# Side-chain swaps in an antibody Fv against a GIY-YIG protein

The starting design was an antibody Fv set against a helix and neighbouring strands of a GIY-YIG domain-containing protein from Candidatus Kuenenbacteria.

Target: MSYKVYLLKSELDNTYYIGYTGDIENRLEYHNNGKVKYTSKKKPWRLIGYEEYNKENEARWREYTLKHNANEHYKFIKKVAKI

Starting design: VH: QVQLVQSGAEVKKPGSSVKVSCKASGYTFGNYFLHWVRQAPGQGLEWIGYILPSQGLIEYNQKFKDKATITADESTNTAYMELSSLRSEDTAVYYCARSQGGLAYWGQGTLVTVSS VL: DIQMTQSPSTLSASVGDRVTITCSASSSDSVIHWYQQKPGKAPKLLIYTASNLASGVPARFSGSGSGTEFTLTISSLQPDDFATYYCHQSYNNLKTFGQGTKVEVK

Modelled complex:
């Protein structure tokens, strides 16, 4: 079982969203059905890329870092969007 | 119209392999998860795995990790599933299906018969 | 090894009956879908995400439930509804079908 720290791009306005999940298909459907407060106004969303982790706490900590450290946030987007 | 058209039935001997195709039309192939599901005669449905073609993102049911190989070719809008080391219990109808709030679109199924 | 408990395994009913099929999920985080299948045909999505009616599905079909218990209901069984029904759970990147419920003529 693996966890993904993922990057979404809004098809509405090209903004990005970062999250983590153990089930990427379910999580993307959740975003696109308006079930996530932070992403509901900008649906639909497309998966751009991700990092994989074997343990949930690693993915959760990575997501926290990416949301609280601008330099790591920028590096992550460049890496997974393959800029 | 979303359509999934699968390759024809196959009869195989134990120990051989088979590659089933699923040609998609009517949508942006790379943007949707495409699943493989099997059904042995008289039995229920079993999920094998999926692919998100634009990302090359593949997930397997652990049961099938060493049995099935899922691939896709975006240039032909076609997904493939290869089954290796076939055994008689691999005899089943194999379906491809595309998700959009559940598995909303299904191929017609491909019967793979494994017999000596 | 996650099992999805679906009941009953077989149900005998008459046209006009209210039919209820239940499914027990592995977790309250599970996403539940319901499918109909007739012999020799691919499954057909009826209900997605517990309660949303799929496109083209008659309004007599409904889904309900929360937590770990989910129900498919056919409010007034029609001749076209004699079929096998499957619940399907998505949880922790595992997709699991129930064993099926065959709805047959009484």
């Amino acid at each position: 079982m693996s966890y993904k720290v993922y990057l979404l791009k809004s098809e509405l306005d090209n903004t990005y969203y970062i999250g983590y999940t153990g089930d990427i298909e379910n999580r993307l459907e959740y975003h696109n059905n308006g079930k996530v407060k932070y992403t509901s106004k900008k649906k639909p969303w497309r998966l751009i890329g991700y990092e994989e982790y074997n343990k949930e706490n690693e993915a959760r900590w990575r997501e926290y870092t990416l949301k609280h450290n601008a330099n790591e946030h920028y590096k992550f987007i460049k890496k997974v969007a393959k800029i | 119209q979303v359509q999934l058209v699968q390759s024809g039935a196959e009869v195989k001997k134990p120990g051989s392999s088979v590659k089933v195709s699923c040609k998609a039309s009517g949508y942006t192939f790379g943007n949707y998860f495409l699943h493989w599901v099997r059904q042995a005669p008289g039995q229920g449905l079993e999920w094998i795995g999926y692919i998100l073609p634009s990302q090359g993102l593949i997930e397997y049911n652990q049961k099938f990790k060493d049995k099935a190989t899922i691939t896709a070719d975006e240039s032909t809008n076609t997904a493939y599933m290869e089954l290796s080391s076939l055994r008689s219990e691999d005899t089943a109808v194999y379906y491809c299906a595309r998700s959009q709030g559940g598995l909303a679109y299904w191929g017609q199924g491909t019967l793979v018969t494994v017999s000596s | 090894d996650i099992q999805m408990t679906q009941s009953p395994s077989t149900l005998s009913a008459s046209v006009g009956d209210r039919v209820t099929i239940t499914c027990s999920a592995s977790s309250s985080d599970s996403v539940i879908h319901w499918y109909q299948q007739k012999p020799g045909k691919a499954p057909k999505l009826l209900i997605y995400t517990a309660s949303n009616l799929a496109s083209g599905v008659p309004a007599r079909f409904s889904g309900s439930g929360s937590g770990t218990e989910f129900t498919l209901t056919i409010s007034s069984l029609q001749p076209d509804d004699f079929a096998t029904y499957y619940c399907h759970q998505s949880y922790n990147n595992l997709k699991t079908f129930g064993q099926g419920t065959k709805v047959e003529v009484k």

All structures and binding outcomes here were computed, and none was checked by experiment. Numbering runs sequentially along each chain and follows no antibody scheme.

Target Glu25 lay at the centre, hydrogen-bonded to heavy-chain His35 and Ser99 and flanked by heavy-chain Phe33 and Tyr50. Light-chain CDR-L3 met target Asp23, Glu25 and Asn26. Heavy-chain CDR-H2 covered the strands at target Lys4, Leu47, Ile48 and Tyr50.

## Light-chain K95R

Light-chain Lys95, in CDR-L3, formed salt bridges with target Asp23 and Glu25. The K95R mutant was predicted to bind far more tightly than the starting design and became the current lead.

Arginine kept those bridges while the pose shifted, bringing heavy-chain Leu57 against target Ile24 and letting the light-chain Asn92 backbone hydrogen-bond to target Asp23. Its broad guanidinium group probably spanned the carboxylates better than lysine's amine.

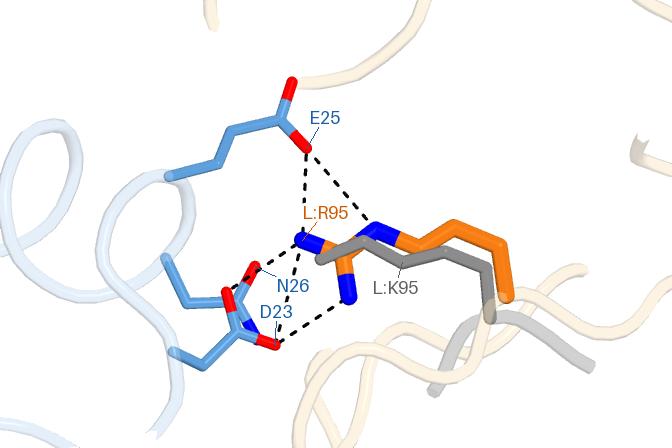
Light-chain K95R, with the old side chain in gray, the new one in orange, and target Asp23, Glu25 and Asn26 in blue. Each close-up shows one of several predicted models, with close polar atoms joined by dashes; the text counts only contacts that most of the models share.

## Heavy-chain N31Y

Heavy-chain Asn31, in CDR-H1, rested against target Arg46. With N31Y, the binder was expected to bind more tightly, and the swap was kept.

Tyrosine also lay against Arg46, perhaps offering the cation a favourable aromatic face. The gain came although heavy-chain Tyr50 and Leu57 eased away from target Glu25 and Ile24, respectively.

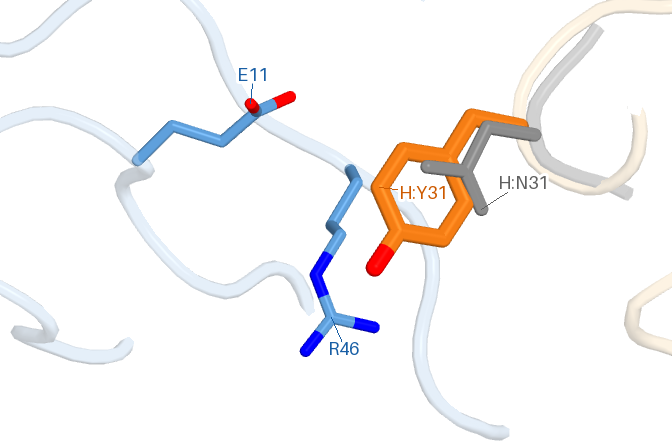
Heavy-chain N31Y beside target Glu11 and Arg46.

## Heavy-chain L52Y

Heavy-chain Leu52, in CDR-H2, leaned on target Leu47. Introduced into the current lead, L52Y was a predicted improvement for binding and was carried forward.

Tyrosine retained that contact, reached target Leu28 and hydrogen-bonded to the Leu47 backbone. A ring tipped with a hydroxyl seemed to suit this spot, where nonpolar side chains bordered an accessible backbone.

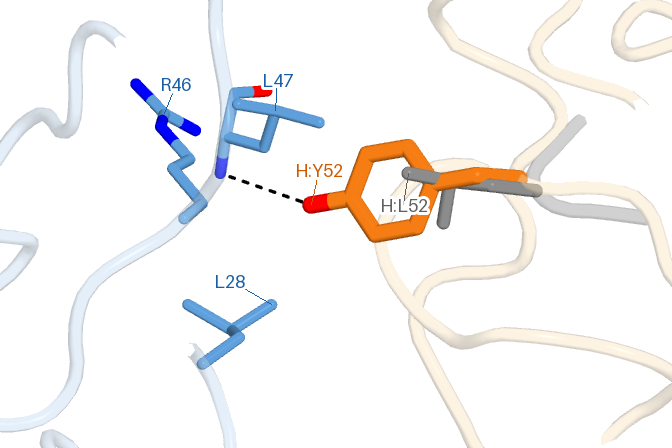
Heavy-chain L52Y with target Leu28, Arg46 and Leu47.

## Heavy-chain Y31Q

In the current lead, heavy-chain Tyr31 both lay against target Arg46 and hydrogen-bonded to it. Y31Q was predicted to leave the binder less able to bind, so tyrosine stayed.

Glutamine still touched Arg46 but lacked the hydrogen bond. With asparagine and glutamine both behind tyrosine, an aromatic ring appeared to be the better partner for this arginine.

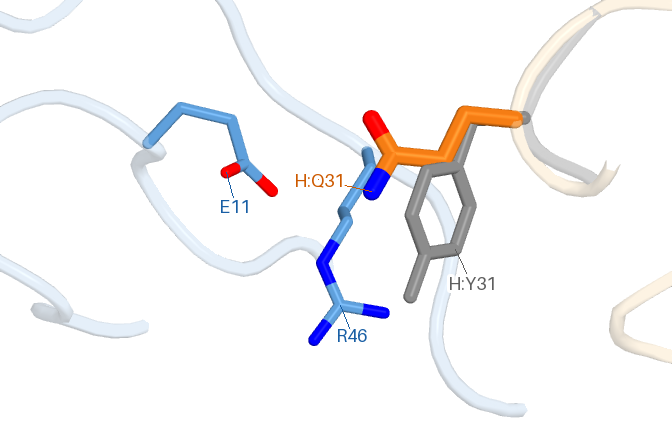
Heavy-chain Y31Q near target Glu11 and Arg46.

## Heavy-chain S54I

Heavy-chain Ser54, in CDR-H2, only grazed target Leu47. As modelled, the S54I mutant engaged the target far less strongly than the current lead did and was dropped.

Isoleucine found no stable contact, and neighbouring heavy-chain Gln55 lost its packing against Leu47. A bulky, branched side chain may have disturbed the loop.

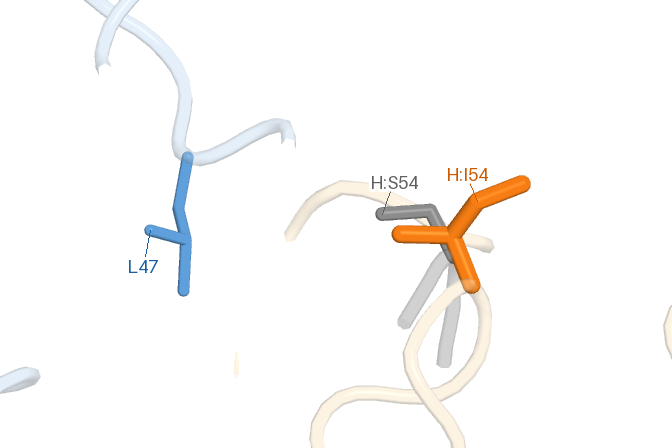
Heavy-chain S54I with target Leu47.

## Light-chain Y91E

Light-chain Tyr91, in CDR-L3, brushed target Asp23 and Asn26. Predicted binding after Y91E was about the same, and the swap was not adopted.

Glutamate made similarly faint contacts, while light-chain Asn93 gained a hydrogen bond to the backbone of target Ile24. The aromatic ring appeared dispensable here.

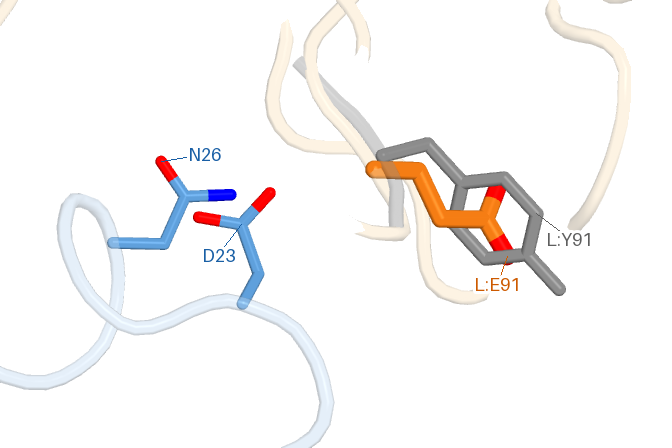
Light-chain Y91E beside target Asp23 and Asn26.

## Heavy-chain Q100E

Heavy-chain Gln100, in CDR-H3, lay just within reach of target Glu29. The Q100E complex was computed to hold together far less tightly than that of the current lead, so glutamine stayed.

No reliable binding pose emerged. Because the swap changed charge with little change in shape, repulsion from Glu29 and the nearby acidic residues was a likely cause.

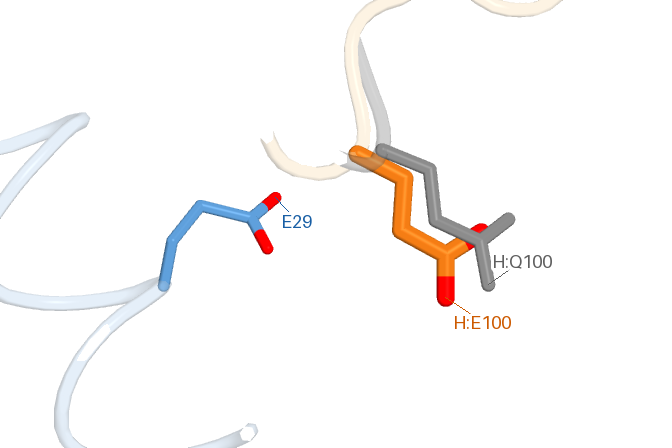
Heavy-chain Q100E laid onto the earlier design's pose, with target Glu29.

## Heavy-chain F33L

Heavy-chain Phe33, in CDR-H1, sat against target Ile24 and Glu25. With F33L, the binder was expected to bind much less tightly, and the mutant was set aside.

Leucine kept the contact with Glu25 but lost Ile24. It probably could not cover the nonpolar surface that the flat ring had buried.

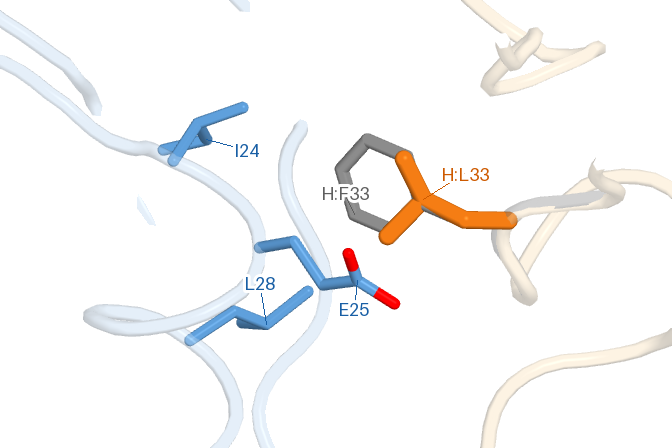
Heavy-chain F33L with target Ile24, Glu25 and Leu28.

## Heavy-chain Y52W

Heavy-chain Tyr52 touched target Leu28 and Leu47 and hydrogen-bonded to the latter's backbone. Y52W was a large predicted setback for binding and was not kept.

Tryptophan lay across target Leu47, Ile48 and Tyr50, giving up Leu28 and the hydrogen bond. Heavy-chain Gln55 moved its packing from target Leu47 and Ile48 to target Tyr50. New contacts from heavy-chain Phe33 to target Leu47 and from light-chain Thr49 to target Asn33 did not compensate. Tyrosine's particular fit apparently mattered more than ring size.

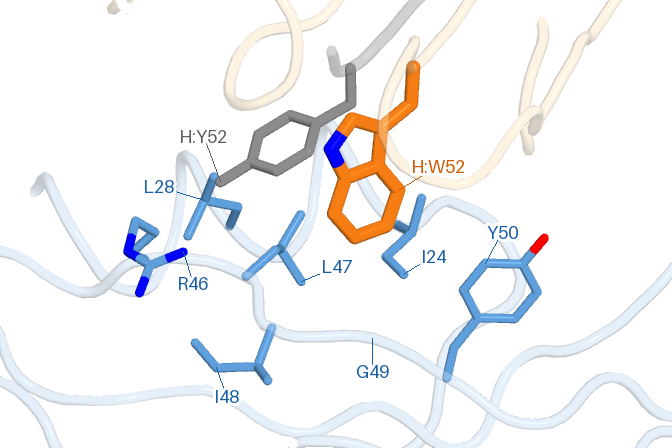
Heavy-chain Y52W among target residues including Leu28, Leu47, Ile48 and Tyr50.

## Heavy-chain F33N

This swap put a small amide in place of the heavy-chain Phe33 ring, which covered target Ile24 and Glu25. F33N was predicted to leave the binder far less able to bind and was discarded.

Asparagine touched and hydrogen-bonded to Glu25 but missed Ile24. Light-chain Asn93 gained a bond to the target backbone, while heavy-chain Gln55, heavy-chain Leu57 and light-chain Asn92 lost contacts. Added polar bonding seemed a poor substitute for nonpolar packing.

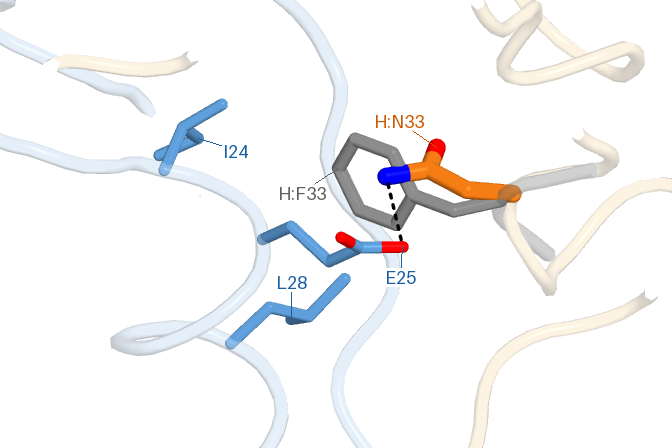
Heavy-chain F33N beside target Ile24, Glu25 and Leu28.

## Heavy-chain F33Y

F33Y added a hydroxyl to the same heavy-chain ring over target Ile24 and Glu25. In the prediction, this mutant engaged the target far less strongly than the current lead did, and phenylalanine stayed.

Tyrosine kept Glu25 but lost Ile24, the pose shifted, and heavy-chain Leu57 and Glu59 let go of target Lys4. There may have been no room for the hydroxyl. As with leucine and asparagine, the result pointed to the importance of Ile24.

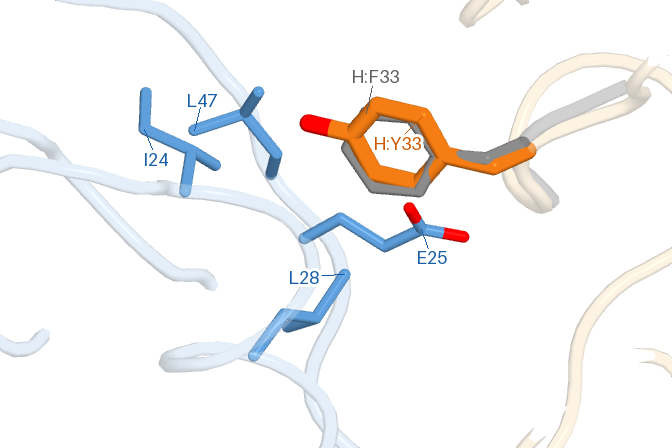
Heavy-chain F33Y with target Ile24, Glu25, Leu28 and Leu47.

## Light-chain R95N

Light-chain Arg95 paired its positive charge with target Asp23 and Glu25. Computed binding after R95N was far weaker, so arginine was retained.

The mutant could not be placed on the target with confidence. Short, neutral asparagine presumably could not replace the salt bridges.

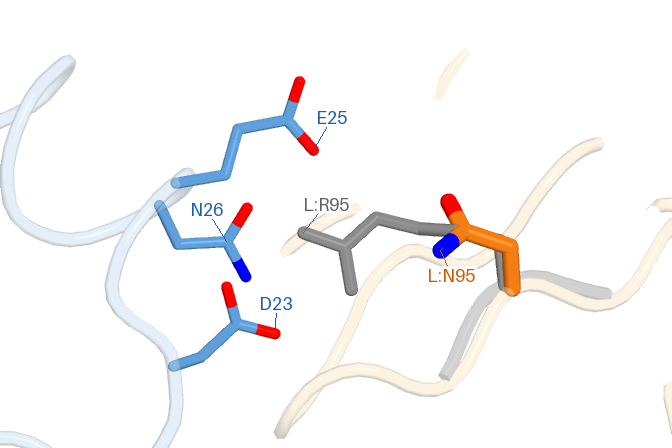
Light-chain R95N laid onto the earlier design's pose, with target Asp23, Glu25 and Asn26.

## Light-chain Y91S

Light-chain Tyr91 made only glancing contact with target Asp23 and Asn26. The Y91S mutant was predicted to bind far less tightly than the current lead and was dropped.

The pose shifted, leaving serine faintly touching target Glu29. Direct contacts did not explain so large a loss. Since glutamate was tolerated, the loop may have needed a side chain longer than serine for support.

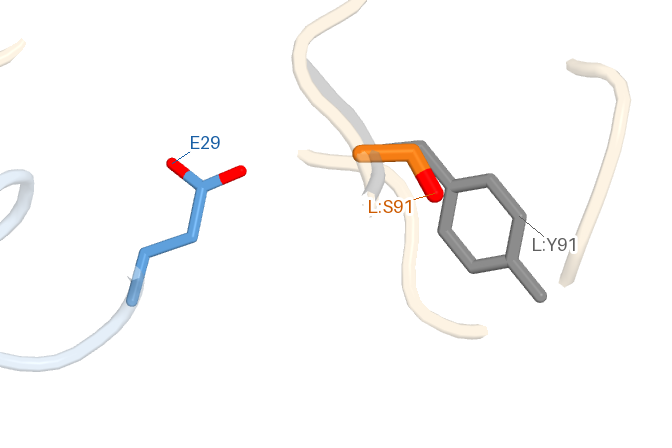
Light-chain Y91S with target Glu29, the old binder laid onto the new pose.

## Light-chain V31T

Light-chain Val31, in CDR-L1, only skimmed target Asn26 in the current lead. With V31T, the binder was expected to bind about as tightly, and valine stayed.

Threonine met Asn26 just as lightly. Its similar shape probably made the added polarity harmless at this edge of the interface.

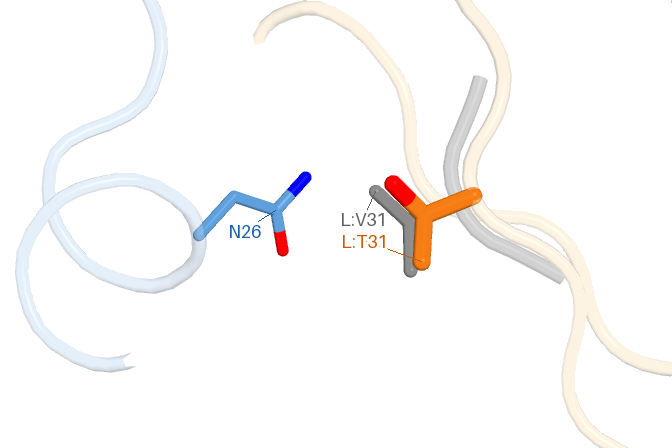
Light-chain V31T beside target Asn26.

## Heavy-chain Y50D

Heavy-chain Tyr50, in CDR-H2, had marginal contact with target Ile24 and Glu25. Introduced into the current lead, Y50D was a large setback for predicted binding and was rejected.

No dependable pose was found. A negative charge near Glu25, the space left by the ring, or both could have been responsible.

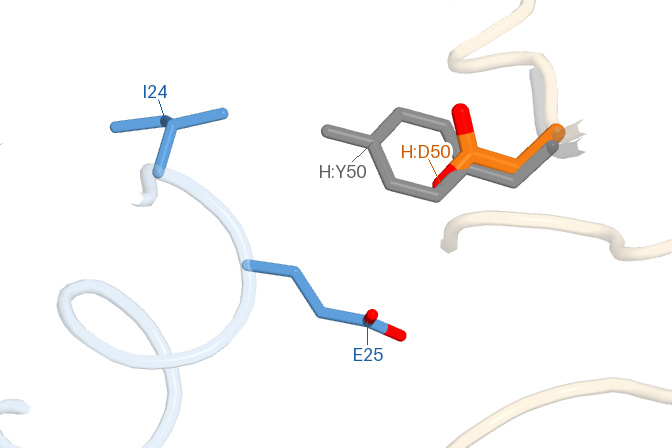
Heavy-chain Y50D laid onto the earlier design's pose, with target Ile24 and Glu25.

## Light-chain R95Y

R95Y put a neutral ring where light-chain Arg95 bridged target Asp23 and Glu25. The swap was predicted to leave the binder much less able to bind and was not kept.

The Fv took a different pose, with tyrosine hydrogen-bonding to target Glu29 and Asn33. Like R95N, this suggested that the positive charge anchored the original orientation.

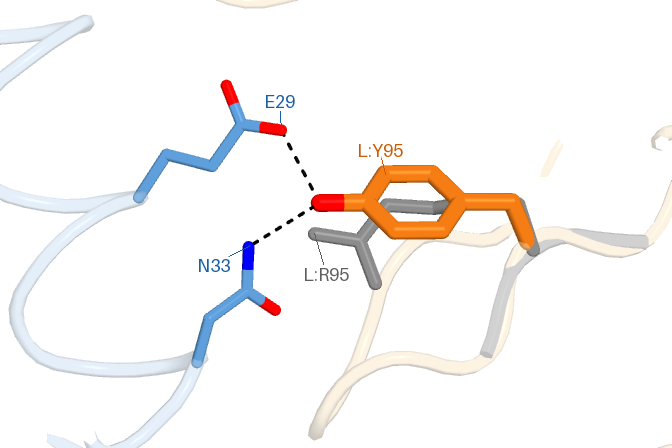
Light-chain R95Y with target Glu29 and Asn33, the old binder laid onto the new pose.

## Light-chain K95R with heavy-chain N31Y and L52Y

The best design carried these three swaps. It was predicted to bind far more tightly than the starting design, through a confidently modelled interface.

Final design: VH: QVQLVQSGAEVKKPGSSVKVSCKASGYTFGYYFLHWVRQAPGQGLEWIGYIYPSQGLIEYNQKFKDKATITADESTNTAYMELSSLRSEDTAVYYCARSQGGLAYWGQGTLVTVSS VL: DIQMTQSPSTLSASVGDRVTITCSASSSDSVIHWYQQKPGKAPKLLIYTASNLASGVPARFSGSGSGTEFTLTISSLQPDDFATYYCHQSYNNLRTFGQGTKVEVK

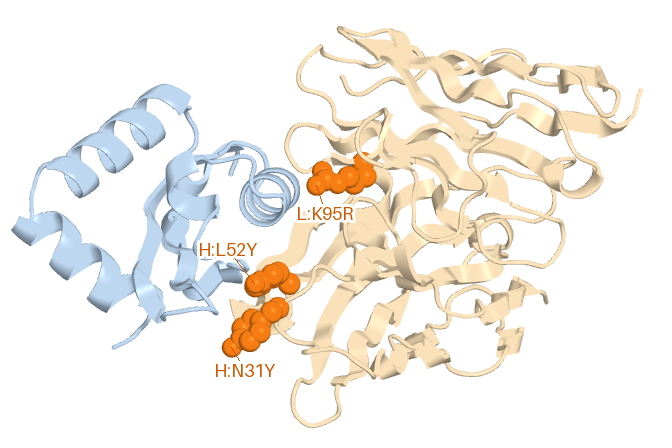
The whole final complex, with the target in pale blue, the binder in pale orange and the side chains that differ from the start as orange spheres.

## What this target wanted from a binder

The predictions favoured a positive charge at light-chain position 95, arginine over lysine, facing target Asp23 and Glu25, with heavy-chain His35 and Ser99 also bonding to Glu25. They also favoured specific heavy-chain aromatics: Phe33 on target Ile24, Tyr52 between target Leu28 and Leu47, and Tyr31 against target Arg46. Heavy-chain Gln55, Leu57 and Glu59 contacted the strands, although they were never varied.

The predictions argued against acidic residues at heavy-chain positions 50 and 100, near the target's acidic helix, and against isoleucine at heavy-chain 54 or serine at light-chain 91. Even exchanging one aromatic for another was costly at heavy-chain 33 and 52. Glutamate at light-chain 91 and threonine at light-chain 31 were tolerated, but faint contact with the target did not by itself make a position safe to change.